# Mutating a nanobody against a CarD family regulator

The target is a CarD family transcriptional regulator from a Myxococcales bacterium, possibly one domain of the full protein. The site centers on strands carrying its Gln19, Thr21, Asp22, Val39, Ile46 and Arg48, with neighboring loops and the helical Glu150 alongside.

Target sequence: MERFSVGDLAVYQDQGVGQITDVGRLELAGASLEVYTVVMQHSGAIVRVPTHKAAAVGLRGLTPRTQVGSVFEILRSKAEKPREKTWNRRYRVYTERLRTGELGEIAKVLRDLEQLRRDKDELSYGERQMLEQARGLVVQEVAKVTGRDESEVADEVAALCRTQVAA

Starting nanobody: QVQLQESGGGLVQPGGSLRLSCIASGRTSDIIFMGWFRQVPGKERTFVSGIVSVNGDTYYVNSVKGRFTISRDRAKNTVYLQMNSLKPEDTAVYYCAANLRGDLDYYWGQGTQVTVSS

Modelled complex:
């Protein structure tokens, strides 16, 4: 079980990167339990997560820097045909991957939606929102892991998605 | 139980600069995160910048990176926001915010108006 310390970076569900600002006991409903307090980097939102349930509620460490290359290879790889017949079912699958998946799973969502954009004249509102969310999550985490500016990473991610294989 | 007092807002031309200050009093030793949010009429209060008490790490929303700088004076329990290269889009009421150990929500100041117009 991964244990965080104050100062550590973490990813929370589909909200992106935050920092552990406190590890301490909190009194809730007559019970005392140890929680992480996390401040989300882009929103300033405060999230409190019981330390013993952290992984279960979607709090994870950053992807190791050594694994960024494999995430980029996913972005270059051939998009997978959707198994779900309708957008509503695909939307649920994508949403779950963004909330609970490691960076590679999020990258697969981005890859597949970029291919969908190339296959269609124009994405629907829902498709566009999902694409932008997935892109933002990948860019934010990679930038933080590699110490690079988000705009540089965004450009690189876009380039990788453009060079993915013609099916 | 922390009180936050902002100052430094005002009217400035595009491209200009302002420096906001926020002085904290009360349970200041319990502050774990402190920073700034802003609000445009009719919209939600949105994050601008913050600083983590334990290690001094700073955070910025992307639209202000490179233009705004947050800093602190620990001895005075004061946080500053230096705002350079101001744009009309930065016009808002700026609120100081602090999160304290053991408390679920932010404490807020009363806000200071920043107006960027010709």
């Amino acid at each position: 079980m991964e244990r965080f310390s104050v100062g550590d970076l973490a990813v929370y569900q589909d909200q992106g990167v935050g920092q552990i600002t406190d590890v301490g006991r909190l009194e809730l409903a007559g019970a005392s339990l140890e929680v992480y307090t996390v401040v989300m980097q882009h929103s300033g939102a405060i999230v409190r997560v019981p330390t013993h349930k952290a992984a279960a509620v979607g709090l994870r460490g950053l992807t190791p820097r050594t694994q960024v290359g494999s995430v980029f290879e996913i972005l270059r790889s051939k998009a997978e045909k959707p198994r779900e017949k309708t957008w509503n079912r695909r939307y649920r699958v994508y949403t779950e991957r963004l909330r609970t998946g490691e960076l590679g799973e999020i990258a697969k969502v981005l890859r597949d939606l970029e291919q969908l954009r190339r296959d269609k004249d124009e994405l629907s509102y829902g498709e566009r929102q999902m694409l932008e969310q997935a892109r933002g999550l990948v860019v934010q985490e990679v930038a933080k892991v590699t110490g690079r500016d988000e705009s540089e990473v965004a450009d690189e991610v876009a380039a990788l998605c453009r060079t993915q294989v013609a099916a | 139980q922390v009180q936050l007092q902002e100052s430094g807002g005002g009217l400035v031309q595009p491209g200009g600069s302002l420096r906001l200050s926020c002085i904290a009093s009360g349970r200041t030793s319990d502050i774990i995160f402190m920073g700034w949010f802003r609000q445009v009429p009719g919209k939600e209060r949105t994050f601008v910048s913050g600083i983590v008490s334990v290690n001094g790490d700073t955070y910025y929303v992307n639209s202000v990176k490179g233009r705004f700088t947050i800093s602190r004076d620990r001895a005075k329990n004061t946080v500053y926001l230096q705002m350079n290269s101001l744009k009309p889009e930065d016009t808002a009421v700026y609120y100081c915010a602090a999160n304290l150990r053991g408390d679920l929500d932010y404490y807020w100041g009363q806000g200071t108006q920043v107006t960027v117009s010709s």

Numbering is sequential along each chain, without an antibody scheme. All structures and binding outcomes here are computed, and none has been measured. Each step mutates the running best, initially the starting nanobody, and is judged against it.

1. What does Y106F do in CDR3? It is predicted to be strongly deleterious. The binder's Tyr106 rests against target Ile46 and hydrogen-bonds to the Gly44 backbone. Phenylalanine keeps the ring but lacks the hydroxyl, and the complex can no longer be modelled confidently, suggesting that this bond is an anchor.

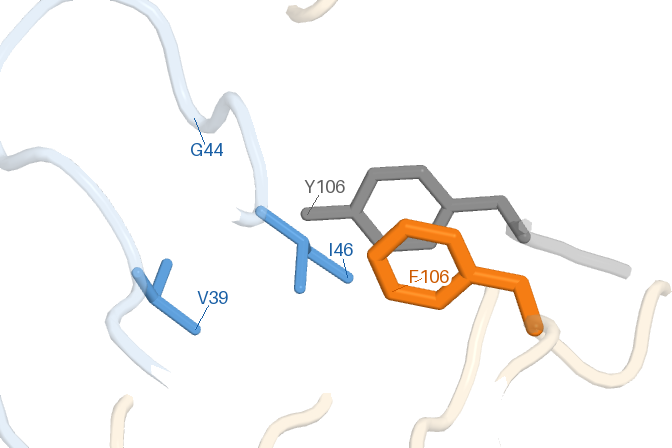
Y106F near target Val39, Gly44 and Ile46, with the old side chain gray, the new one orange and target residues blue. In every panel, a dashed line is a polar contact in that particular model; the text goes by what most predictions agree on, which may be fewer bonds.

2. How does Y59G fare in CDR2? It is inferior by the score. The binder's Tyr59 lies against target Gln19 and Gln41, hydrogen-bonding to the former. Glycine has no side chain for either job, which may be why its pose is uncertain.

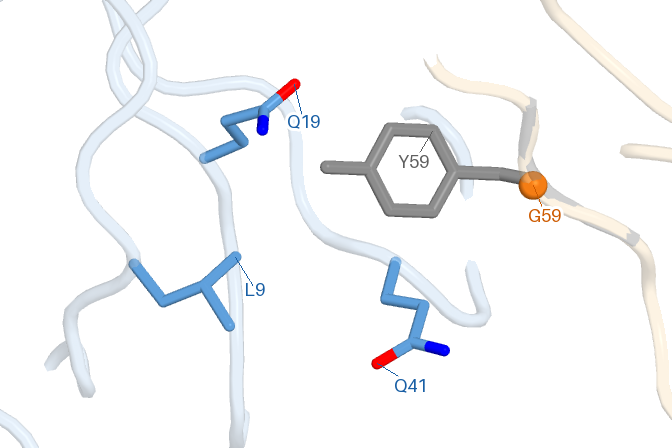
Y59G overlaid on the earlier pose, near target Leu9, Gln19 and Gln41.

3. What happens with I32Y/R101Y? The pair is predicted to be very harmful. The binder's Ile32, in CDR1, only grazes target Thr21, Asp22 and Thr37, while Arg101, in CDR3, forms a salt bridge with Asp22. Tyrosine cannot supply that charge, but with both positions changed and no reliable pose, the blame cannot be divided.

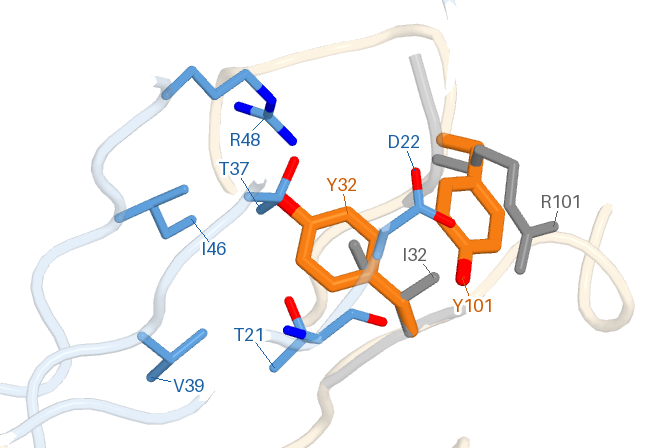
I32Y/R101Y overlaid on the earlier pose, with target residues including Thr21, Asp22 and Thr37.

4. And L100W, in CDR3? It is far inferior by the score and yields no dependable pose. The binder's Leu100 hardly reaches target Arg48, so contacts explain little. The bulky indole may disturb the loop itself.

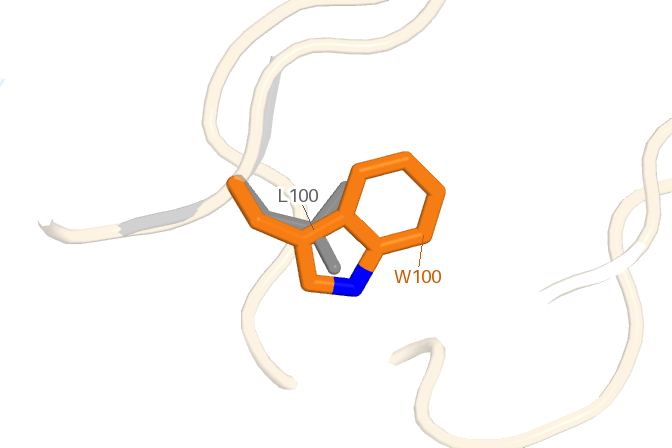
L100W overlaid on the earlier pose, with no target residue close enough to draw.

5. What comes of R101Y/G102E? The prediction is strongly deleterious, with no convincing placement. The binder again gives up the charge that pairs with target Asp22, and Gly102, which skims target Leu26, becomes larger and acidic. Either change could be responsible.

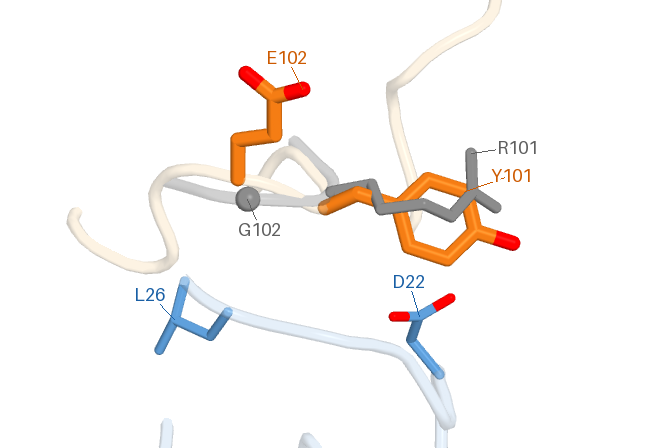
R101Y/G102E overlaid on the earlier pose, near target Asp22 and Leu26.

6. Where does I32L/L100F land? Far below the running best by the score, and without a trustworthy pose. Both original binder residues sit at the fringe of the interface. Step 4 makes the aromatic ring at 100 a suspect, although this pair does not isolate it.

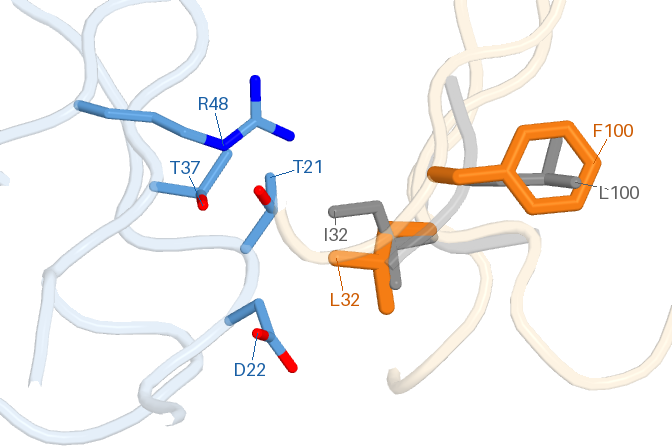
I32L/L100F overlaid on the earlier pose, near target Thr21, Asp22, Thr37 and Arg48.

7. What is the effect of V54F in CDR2? It is predicted to be neutral. Valine and phenylalanine both meet target Val6, so the larger hydrophobic group seems to fit without adding anything. The running best keeps Val54.

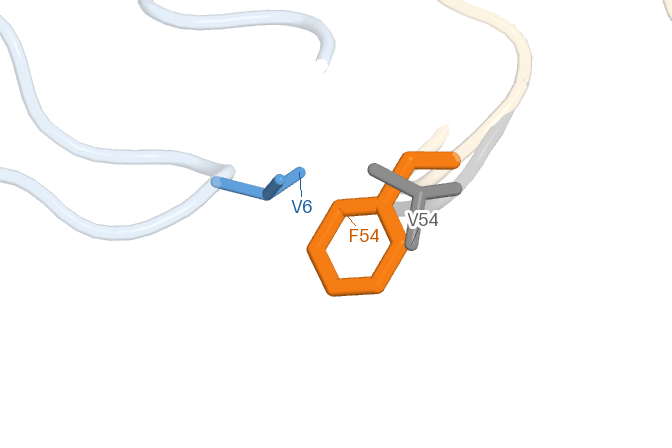
V54F beside target Val6.

8. How about Y59D/L100F? This pair is predicted to be highly harmful, and its pose is unresolved. The binder loses the ring that covers target Gln19 and Gln41 and again gains an aromatic at 100. Earlier steps make both changes plausible causes.

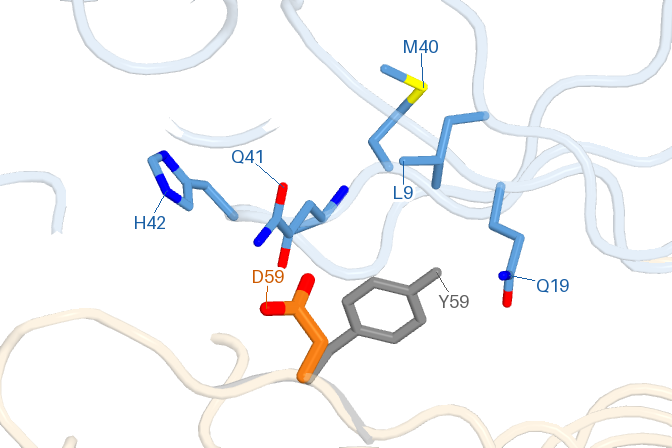
Y59D overlaid on the earlier pose, with target residues including Gln19, Gln41 and His42.

9. What does R101K bring? A result far inferior by the score, with no reliable pose. Lysine retains the positive charge, so charge alone appears insufficient. Target Asp22 may need the reach and flat, multi-donor guanidinium group of the binder's arginine.

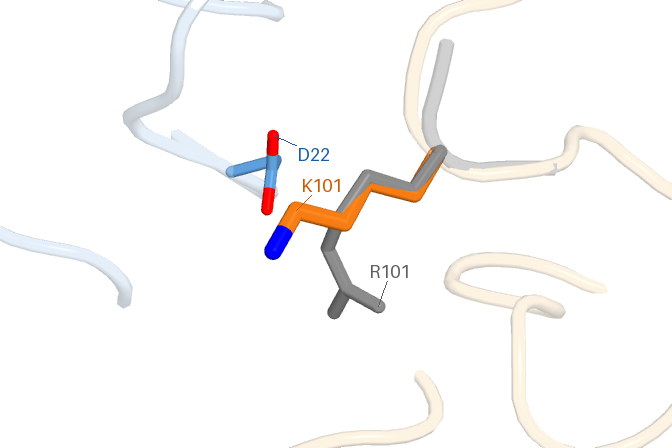
R101K overlaid on the earlier pose, near target Asp22.

10. How does D57S turn out in CDR2? It is predicted to be severely deleterious. The binder's Asp57 nestles against target Gln19 and hydrogen-bonds to it. Serine is shorter and uncharged and may not reach that amide, though its placement is too uncertain to tell.

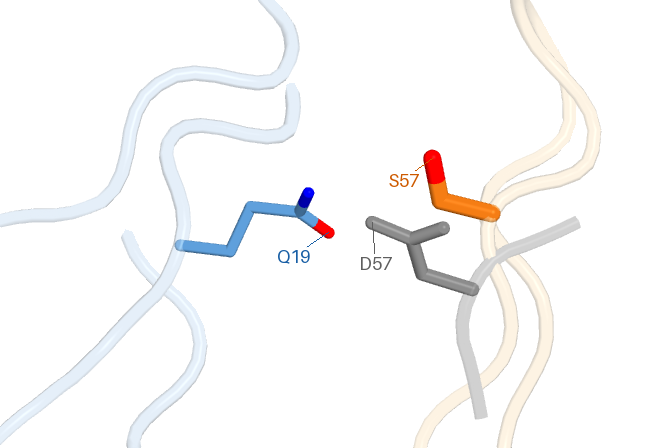
D57S beside target Gln19.

11. What follows from N99H in CDR3? It is predicted to be strongly beneficial and becomes the running best. The binder's Asn99 contacts target Ile46 and hydrogen-bonds to Arg48, whereas histidine keeps only the Ile46 contact. The contacts alone do not explain the gain, but a flat ring may cover that hydrophobic side chain better.

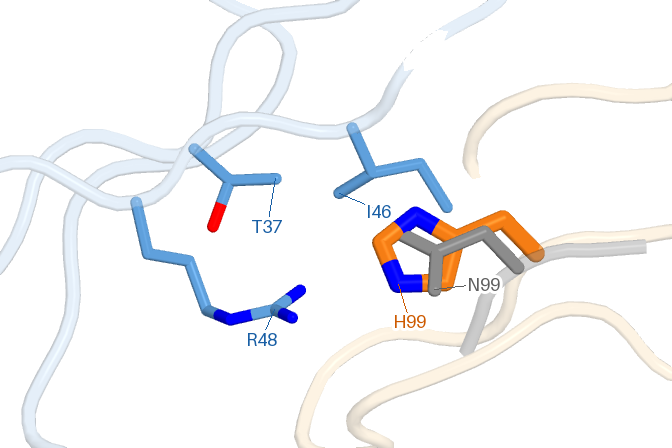
N99H among target Thr37, Ile46 and Arg48.

12. With His99 carried forward, what does G102S do? It is far inferior by the score. Serine, like glycine, only brushes target Leu26, but the backbone hydrogen bond to target Arg48 made by the binder's Leu104 gives way to one from Arg101. That shift suggests CDR3 relies on glycine for its shape.

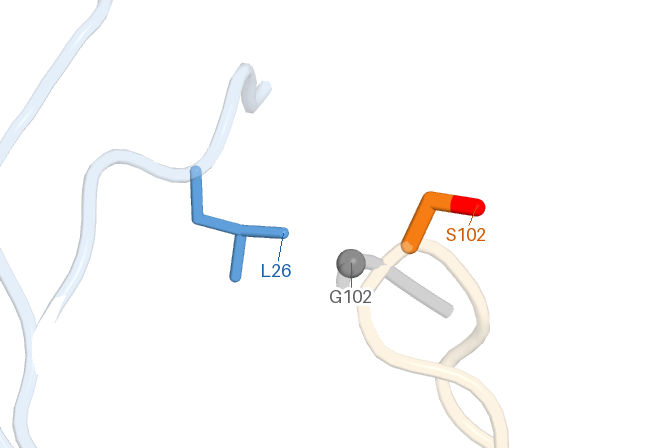
G102S near target Leu26.

13. What about H99A? It is predicted to be harmful. Alanine still touches target Ile46, and the binder gains contacts from Ile32 to target Thr37 and from framework Phe37 to target Gly44. These apparently fail to replace the ring's broader surface, and His99 stays.

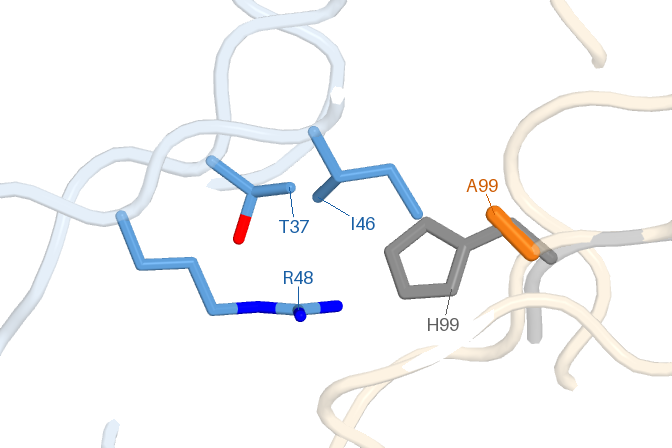
H99A among target Thr37, Ile46 and Arg48.

14. How does G102I compare? It is predicted to be strongly deleterious, leaving no credible pose. The binder's Gly102 has almost no contact with target Leu26 to lose. As with serine, the likelier problem is that a side chain restricts the loop's backbone.

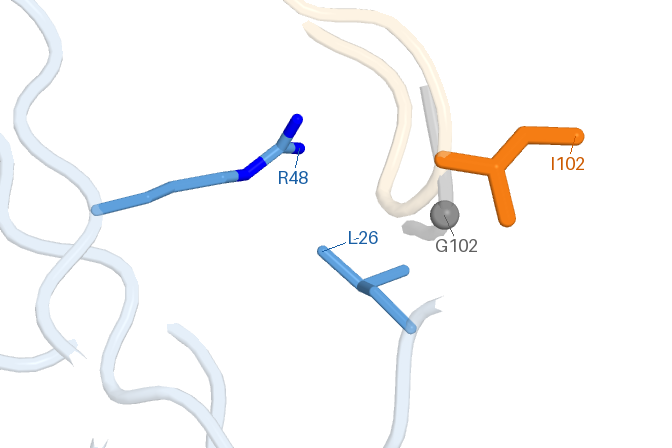
G102I near target Leu26 and Arg48.

15. What does I32R change? It is superior by the score and joins His99 in the running best. The binder's Arg32 only grazes target Thr21 and Asp22, while His99 gains contact with target Thr37. Meanwhile, binder Val52 leaves target Thr21 and Arg101 loses its salt bridge to Asp22, so the contacts offer no clear reason for the gain.

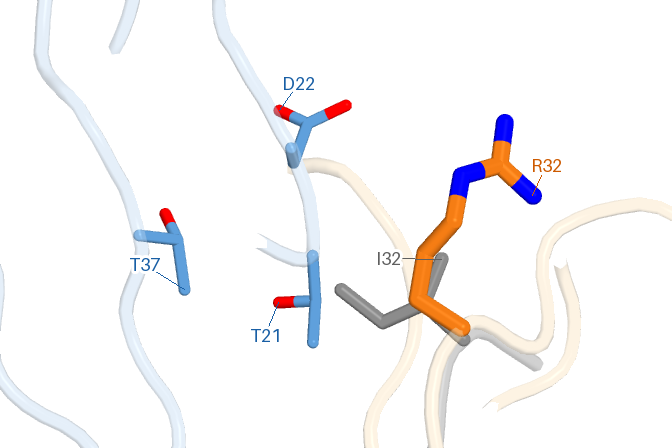
I32R near target Thr21, Asp22 and Thr37.

16. What results from R32L/F33H in CDR1? The pair is predicted to be helpful and is carried forward. The binder's Leu32 settles against target Thr21 and Asp22, and His33 adds Ile46 to the Val39 contact that phenylalanine made. Binder Val52 returns to Thr21, His99 trades Thr37 for a hydrogen bond to Arg48, and Tyr59 shifts from Gln19 to Val39. Closer CDR1 packing may explain the gain, but neither mutation can be credited alone.

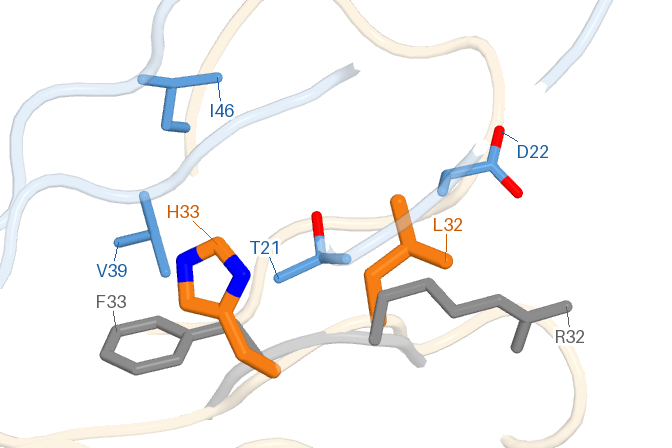
R32L/F33H among target Thr21, Asp22, Val39 and Ile46.

17. What does Y59D do on this background? It is far inferior by the score. Aspartate forms a salt bridge with target Lys144 but gives up tyrosine's packing on Val39 and Gln41. Binder Val52 also loses target Gln19, and framework Lys65 loses its salt bridge to target Glu150. Together with the glycine result, this suggests that the ring matters more than a new charge pair.

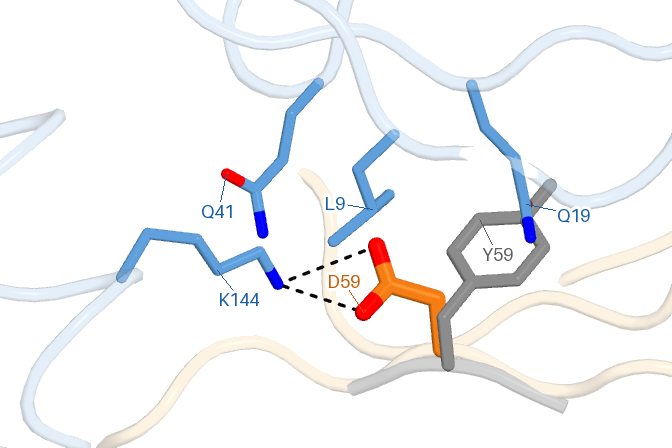
Y59D with the earlier binder overlaid on the new pose, near target Leu9, Gln19, Gln41 and Lys144.

The best design overall comes from step 16 and differs from the start by I32L/F33H/N99H. It is far superior to the start by the score, and its predicted interface is confident.

Final nanobody: QVQLQESGGGLVQPGGSLRLSCIASGRTSDILHMGWFRQVPGKERTFVSGIVSVNGDTYYVNSVKGRFTISRDRAKNTVYLQMNSLKPEDTAVYYCAAHLRGDLDYYWGQGTQVTVSS

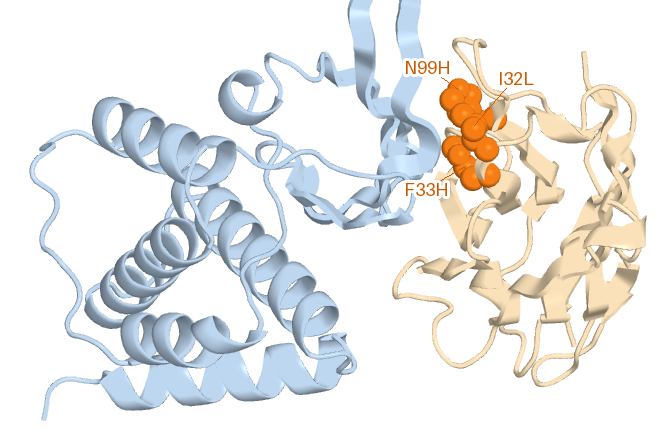
The final complex, with the target pale blue, the binder pale orange and side chains that differ from the start as orange spheres.

So what does this target want? The predictions favor covering its Val39 and Ile46 with rings: the binder's His33 meets both, Tyr59 meets Val39, and His99 and Tyr106 meet Ile46. In CDR1, Leu32, favored together with His33, packs against target Thr21 and Asp22. Binder Phe47 lies on the target's His42 to Gly44 stretch, and either valine or phenylalanine at 54 suits target Val6.

The predicted polar contacts look particular about their chemistry. They favor the binder's Tyr106 hydroxyl for the target's Gly44 backbone, Asp57 for Gln19, and Arg101 for Asp22, a salt bridge present in the final model. Target Arg48 hydrogen-bonds to binder His99 and the backbone of Asp103 and Leu104, while framework Asn62 and Lys65 engage target Glu150, though mutations never directly test those last four positions.

The predictions argue against any side chain at binder position 102, large aromatics at 100, and removing the ring at 59 or 99. They also warn against seemingly conservative swaps at the polar anchors, such as Y106F and R101K.